# Side-chain replacements in a nanobody against a Kocuria metallo-endopeptidase

An aspartate sits in a loop between helices of the ImmA/IrrE family metallo-endopeptidase from Kocuria, placing a negative charge beside a patch of methionine, tryptophan and leucine. This was the site addressed by the nanobody variants below. All structures and binding outcomes here were predicted by computation, and none was measured.

Target sequence: MYDPWEHAEQLGLSVRYTPSLGTMGLYEHGTIWLLPDMAQRVERCVLAHELSHAVHGDEPTNDRALYARREQRADREAARWLISEGDLRRCAQMTDDMGAWALELDVTGWILTARLQDLEKENAA

Starting nanobody: QLQLVESGGGLVQAGGSMRLSCAASRNIAGTFYGWHRQAPGKQRELVAKIVGIIAVYADSVKGRFTISRDNTKNTVYLQMNSLKVEDTAVYYCAAKPLWGPEKYWGQGTQVTVSS

Modelled complex:
Amino acid sequence: MYDPWEHAEQLGLSVRYTPSLGTMGLYEHGTIWLLPDMAQRVERCVLAHELSHAVHGDEPTNDRALYARREQRADREAARWLISEGDLRRCAQMTDDMGAWALELDVTGWILTARLQDLEKENAA
Amino acid sequence: QLQLVESGGGLVQAGGSMRLSCAASRNIAGTFYGWHRQAPGKQRELVAKIVGIIAVYADSVKGRFTISRDNTKNTVYLQMNSLKVEDTAVYYCAAKPLWGPEKYWGQGTQVTVSS
Repeated sequence: MYDPWEHAEQLGLSVRYTPSLGTMGLYEHGTIWLLPDMAQRVERCVLAHELSHAVHGDEPTNDRALYARREQRADREAARWLISEGDLRRCAQMTDDMGAWALELDVTGWILTARLQDLEKENAA
Repeated sequence: QLQLVESGGGLVQAGGSMRLSCAASRNIAGTFYGWHRQAPGKQRELVAKIVGIIAVYADSVKGRFTISRDNTKNTVYLQMNSLKVEDTAVYYCAAKPLWGPEKYWGQGTQVTVSS
């Protein structure tokens, strides 16, 4: 089972918290910054998203198009790490309720959406 | 605003095959698609549903029916093999966006399986 805290440790990254971050997470120069007191489900997804930036060496940018592409990739990659096809198949057999899937998989709605959209894109190729 | 139009229904002998099509009026990425059916005097029941590449089937059709998508044509298919008299029903295409309460329905197509 993927654990983003173990992933951060394996990469030698610092994970730190600050209440004045202005966003839920940020990667900068070997440090991942997180807002404190996020629900565990939210924190897991935010950390995995920032780990995608760390793995790719993404530095802050003012280029709006580049920023958007990196955010989309980070959600897609974090979703692939957090959610398997087997997880999705199990959930689909039980219910159509996306809220229930998100709770079952311990992920946010936006990560779940990203995973499902990624599967549709993969199938269309 | 989403419209679904079914086609391909008709009369078929037991043991035969038929393919239903459901054309969507626009591309609906991030949506459940499904086929439901309603026989006379019965409640509408799920036959198959698909999201991405994940397909789920009612036990009564598993192994005989296959749901699939063609995103280039905005079309969902139901391939029905080894048809039985009890498969006789009006078949409805349905679409439900991943988030939100709305479910869209087609007008239905009749499938009649004769013995």

Residues are numbered sequentially along each chain, not by an antibody scheme. In the starting model, the binder's CDR2 lay across the target's helices and reached the loop aspartate, D96. CDR3 covered target M98, CDR1 touched both D96 and E120, and framework R69 formed a salt bridge with E120. Each round made replacements in the parent, meaning the best design so far, and was judged against it.

## Round 1: G52->L/V56->G

In the binder's CDR2, G52 only grazed target E120, while V56 rested on target A92 and Q93. With both replaced, predicted affinity was far lower, and the parent was kept.

No reliable bound arrangement emerged. Leucine may have crowded the helix bearing E120, and glycine would have given up valine's packing, but the effects could not be separated.

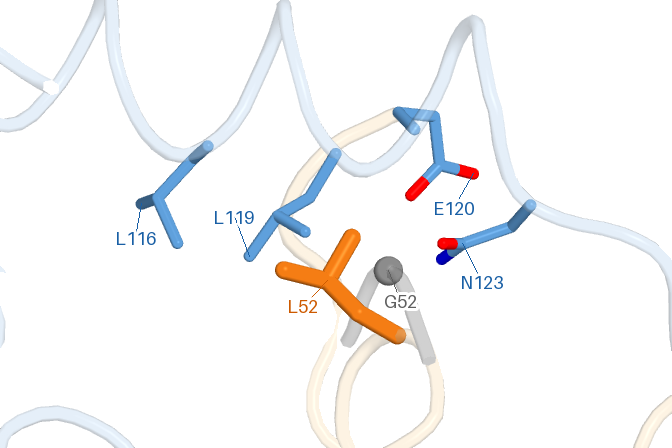
G52->L near target L116, L119, E120 and N123, with the old side chain in gray, the new one in orange and target residues in blue. In every panel, a dashed line is a polar contact in that particular model; the text goes by what most predictions agree on, which may be fewer bonds.

## Round 2: K49->D/G52->P/I53->V

Binder K49 formed a salt bridge with target D96 and a hydrogen bond to the backbone of A92. Further along CDR2, G52 lay near target E120, and I53 leaned on L119 and N123. The variant was far inferior by the score.

Its position on the target was uncertain. Aspartate would plausibly repel D96, and proline may have distorted the CDR2 turn.

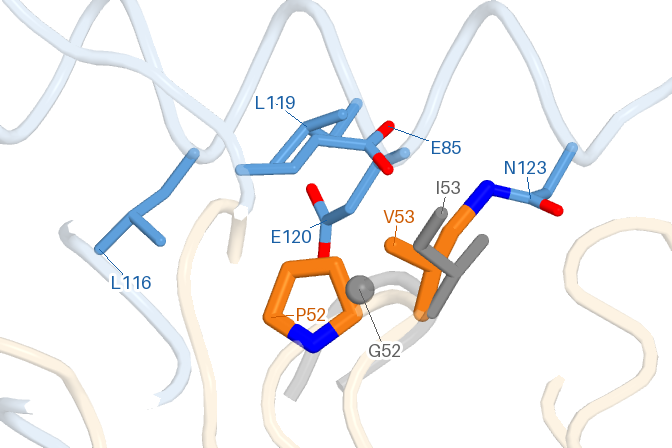
I53->V and G52->P with target L116, L119, E120 and N123.

## Round 3: G30->H/I54->Y

The backbone of G30, in CDR1, made a hydrogen bond to target E120, and I54, in CDR2, lay against target L88 and R89. Putting rings at both positions left predicted affinity much lower.

The complex was too uncertain for contacts to be read, although either ring might have been awkward to accommodate.

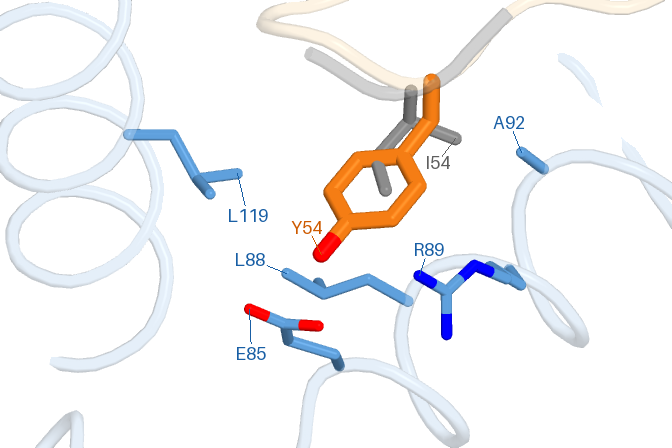
I54->Y among target E85, L88, R89, A92 and L119.

## Round 4: G30->Y/I54->V/W99->V

The same two positions changed along with W99 of CDR3, which touched target M98 and G109 and hydrogen-bonded to T113. By the score, this combination was greatly inferior.

It found no dependable placement. Valine has neither the broad face nor the side-chain donor of tryptophan, so a weakened CDR3 contact was one possible cause.

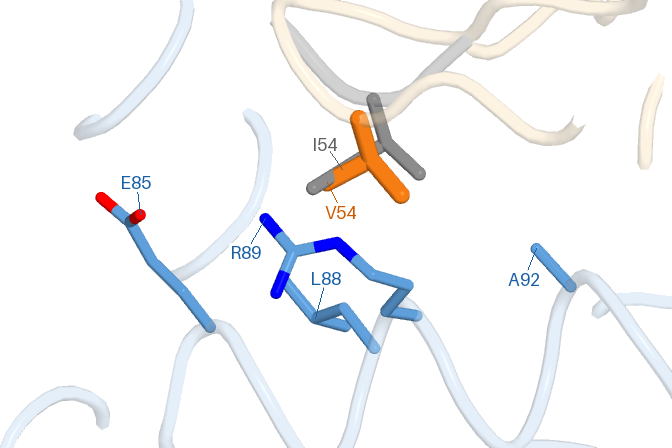
I54->V beside target E85, L88, R89 and A92.

## Round 5: G52->A

A single methyl group was added at binder G52, which had scarcely reached target E120. Predicted affinity was far higher, and this variant became the parent.

A52 nestled against target L116 and E120, and framework N71 gained a hydrogen bond to E120. Because the replacement came alone, the gain belonged to it. The methyl probably filled a small gap and may have steadied the loop. Leucine and proline might have been too bulky or restrictive here, though both came with other replacements.

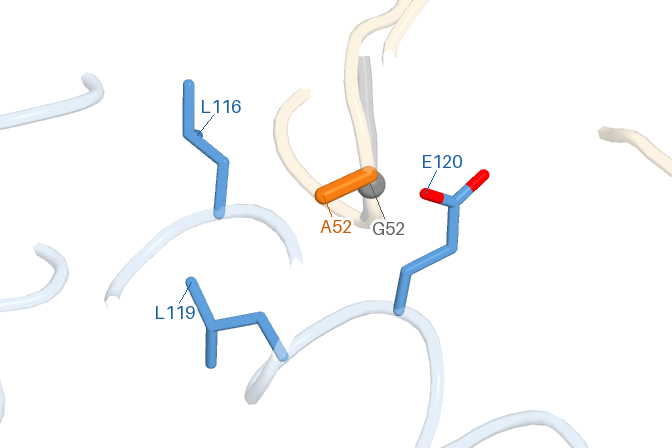
G52->A facing target L116, L119 and E120.

## Round 6: G30->D/I54->R

In the new parent, binder G30 just brushed target E120, and I54 still met L88 and R89. Introducing charges at both sites gave a far lower predicted affinity.

No trustworthy complex was obtained. Repulsion was a reasonable suspect, since the aspartate would lie near target E120 and the arginine near target R89.

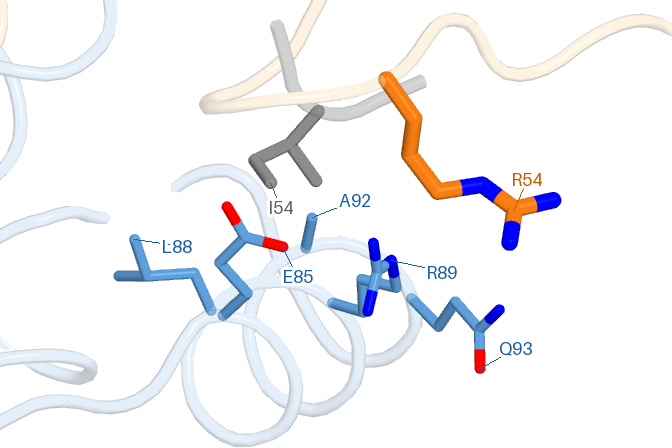
I54->R with target E85, L88, R89, A92 and Q93.

## Round 7: F32->R/K49->Q/L98->F

F32 of CDR1 covered target D96, M98 and W101. Binder K49 held D96 and the A92 backbone, and L98 of CDR3 spanned target M98 and L116. The result was far inferior to the parent by the score.

R32 hydrogen-bonded to the D96 backbone but left M98 and W101, while Q49 hardly reached D96. F98 touched target M98, G99, G109 and L112, and binder W99 lost its contact with M98. New contacts apparently did not make up for the missing salt bridge and the rearranged hydrophobic packing.

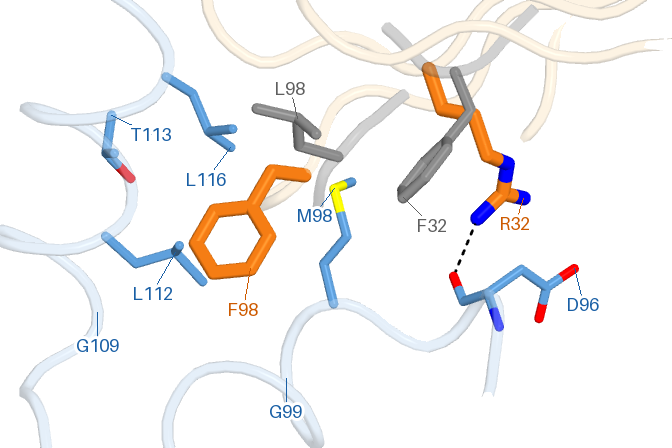
L98->F and F32->R near target D96, M98, G99, G109, L112 and L116.

## Round 8: A29->H/F32->T/V56->L

In CDR1, A29 skimmed target E120 and F32 lay over D96, M98 and W101. In CDR2, V56 sat on target A92 and Q93. Predicted affinity came out much lower.

H29 reached target Q117 and hydrogen-bonded to E120, and L56 added contact with R89, but T32 made only glancing contact. Binder V51 and A52 both left target L116, and N71 lost its bond to E120. This suggested that the binder had shifted, gaining at the rim while loosening at the centre.

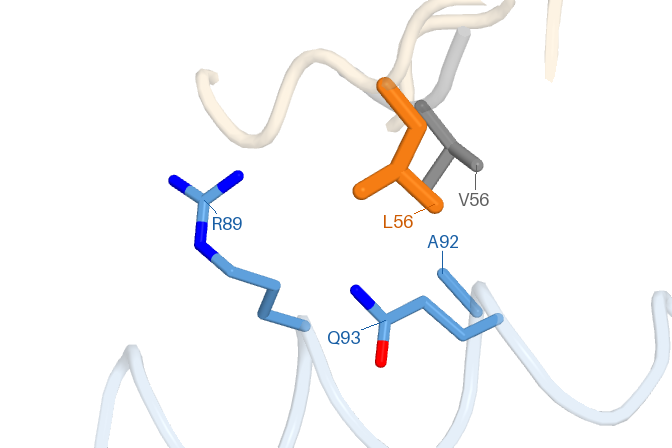
V56->L alongside target R89, A92 and Q93.

## Round 9: G30->L/L98->D/W99->E

Binder G30 was marginally in touch with target E120. In CDR3, L98 met target M98 and L116, while W99 engaged M98, G109 and T113. The variant proved greatly inferior by the score.

L30 reached target L116, which binder V51 and A52 no longer touched. Binder D98 kept only M98, and E99 had no stable partner. Carboxylates are costly to remove from water, which probably made them a poor match for this largely nonpolar patch.

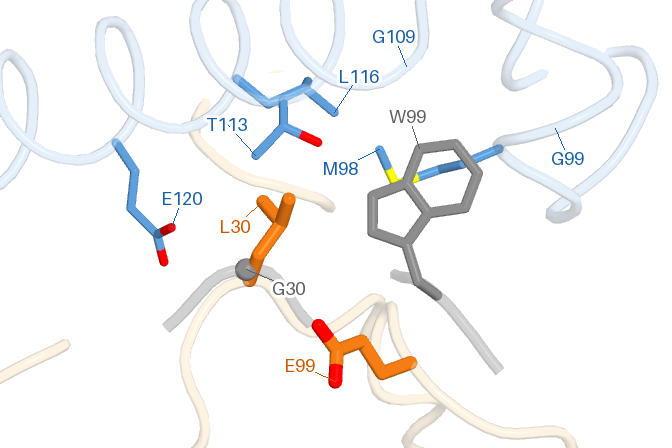
G30->L and W99->E with target M98, G109, T113, L116 and E120.

## Round 10: F32->H/V51->P/W99->I

Each CDR received a replacement. F32 had contacted target D96, M98 and W101, V51 had rested on L116, and W99 had met M98, G109 and T113. Predicted affinity was far lower than the parent's.

The binder could not be placed with confidence. Proline may have disturbed the backbone entering CDR2, while the smaller side chains at 32 and 99 may have uncovered target M98.

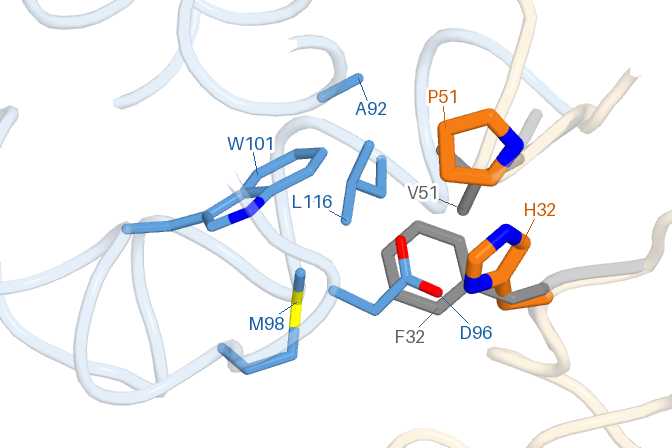
F32->H and V51->P, with the variant laid onto the parent's pose, near target D96, M98, W101 and L116.

## Round 11: V51->I/I54->E/V56->L

Within CDR2, V51 touched target L116, I54 touched L88 and R89, and V56 touched A92 and Q93. Replacing all three produced a much inferior design by the score.

No convincing complex was available to explain it. Glutamate could in principle pair with target R89, but it would also sacrifice nonpolar surface and approach target E85.

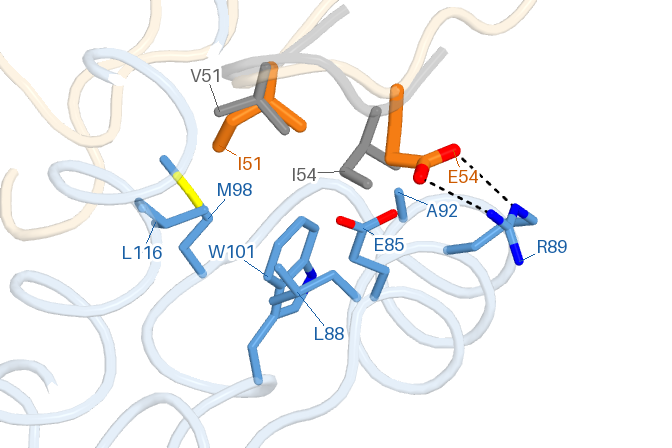
I54->E and V51->I among target E85, L88, R89, W101 and L116.

## Round 12: F32->L/K103->Y

Binder F32 lay across target D96, M98 and W101, whereas K103 of CDR3 had no lasting contact. Predicted affinity was higher, and both replacements passed into the new parent.

L32 retained only D96, which Y103 now both pressed against and hydrogen-bonded. Binder K96 also met D96, V51 reached target W101, and W99 reached target G99, although N71 lost its bond to E120. Closer enclosure of the aspartate likely helped, but neither replacement was tested alone.

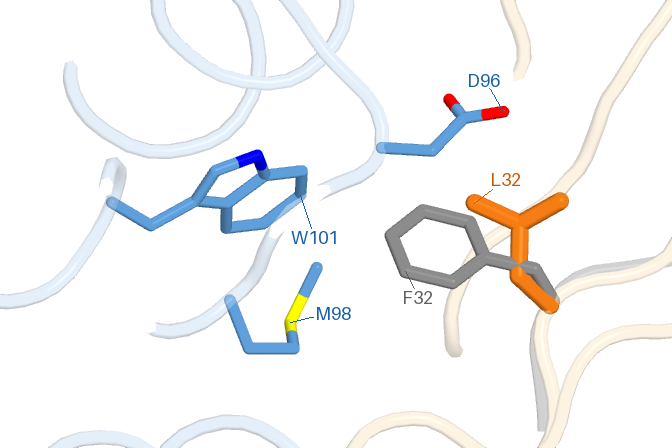
F32->L next to target D96, M98 and W101.

## Round 13: L32->I/Y33->L/P101->S

Binder L32 touched target D96, while Y33 in CDR1 and P101 in CDR3 made no persistent contact. This variant was superior by the score and became the parent.

I32 stayed on D96, L33 and S101 still had no steady partner, and framework N71 regained its hydrogen bond to target E120. The contacts explained little of the gain, which may have come from changes in loop shape.

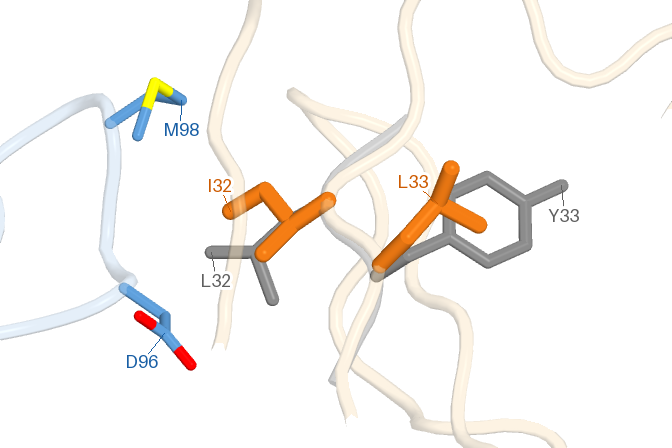
L32->I and Y33->L with target D96 and M98.

## Round 14: V51->L/W99->Y/Y103->K

Binder V51 bridged target W101 and L116, and Y103 held D96. W99 covered target M98, G99, G109 and L112 while hydrogen-bonding to T113. The replacements sent predicted affinity far lower, so the parent stayed.

Y99 preserved the T113 bond and the M98 contact but lost the rest of the patch. L51 and A52 came off target L116. K103 formed a salt bridge with D96, yet binder K96 lost its hold there. Polar pairing, it seemed, could not compensate for reduced packing.

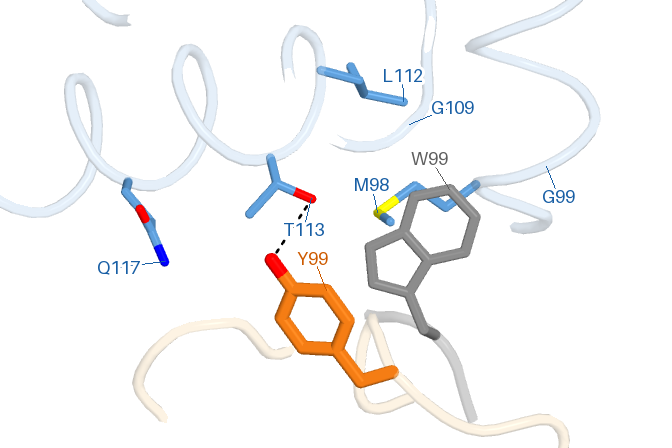
W99->Y near target M98, G99, G109, L112 and T113.

## Round 15: G30->T/K49->R/I54->W

The backbone of binder G30 hydrogen-bonded to target E120, K49 engaged A92 and D96, and I54 rested on R89. By the score the variant was inferior, and it was not carried forward.

T30 kept the backbone bond and added target Q117, and W54 spread over E85, L88, R89 and L119. However, R49 touched D96 without a salt bridge, even as binder K96 gained one. Binder V51 and A52 left L116, and I53 left L119. The larger side chains may have propped CDR2 away from that helix.

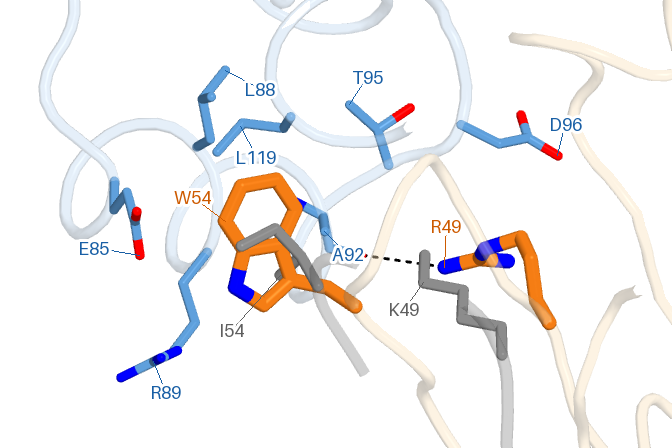
I54->W and K49->R with target E85, L88, R89, A92, D96 and L119.

## Round 16: G30->K/A55->Y/W99->D

Binder G30 and A55 made backbone hydrogen bonds to target E120 and R89, respectively, and W99 occupied the patch between M98 and T113. Predicted affinity was much lower, leaving the parent unchanged.

K30 touched target Q117 instead of E120, and neither Y55 nor D99 held a steady contact. Binder V51, V56 and N71 also lost partners. As in round 9, an acid probably could not stand in for the tryptophan, though its effect was not isolated.

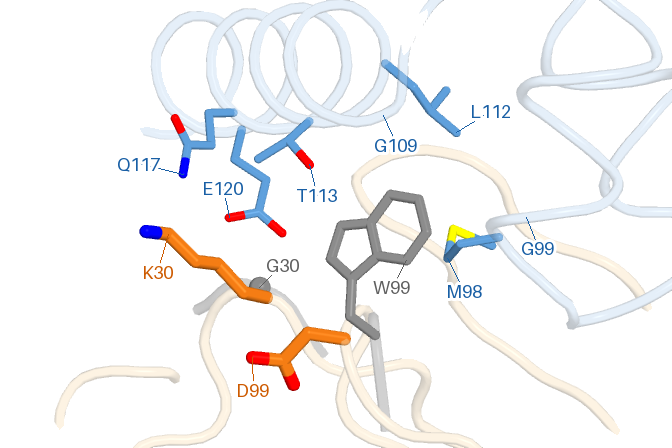
W99->D and G30->K near target M98, G109, T113, Q117 and E120.

## The resulting design

The best design overall came from round 13. It carried F32->I/Y33->L/G52->A/P101->S/K103->Y relative to the start, with far higher predicted affinity and a confidently modelled interface.

Final nanobody: QLQLVESGGGLVQAGGSMRLSCAASRNIAGTILGWHRQAPGKQRELVAKIVAIIAVYADSVKGRFTISRDNTKNTVYLQMNSLKVEDTAVYYCAAKPLWGSEYYWGQGTQVTVSS

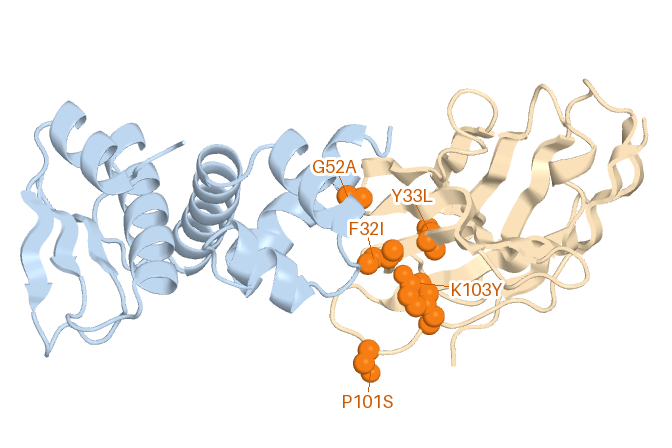
The whole final complex, with the target in pale blue, the binder in pale orange and side chains that differ from the start as orange spheres.

## What this target wants from a binder

The predictions favored a close, nonpolar fit against target L116, supplied by binder V51, A52 and L98. Alanine at 52 had the clearest support, and loss of CDR2 contact with L116 recurred among inferior variants. Nearby, the medium-sized aliphatic side chains of binder I53, I54 and V56 covered target L119, R89 and A92.

At binder position 99, the favored residue was tryptophan, which combined broad packing around target M98 with a hydrogen bond to T113. Around target D96, the best model used lysine at 49 for the salt bridge, isoleucine at 32, lysine at 96 and tyrosine at 103. Target E120 was held by the backbone of binder G30 and by framework R69 and N71.

The cautions are less certain, because they came from combined replacements. The predictions disfavored variants with acids at binder 49, 98 or 99, proline at 51 or 52, bulk at 52, rings or charges at 54, or any of the side chains tried in place of G30. Extra contacts at the rim were not rewarded when the central packing loosened.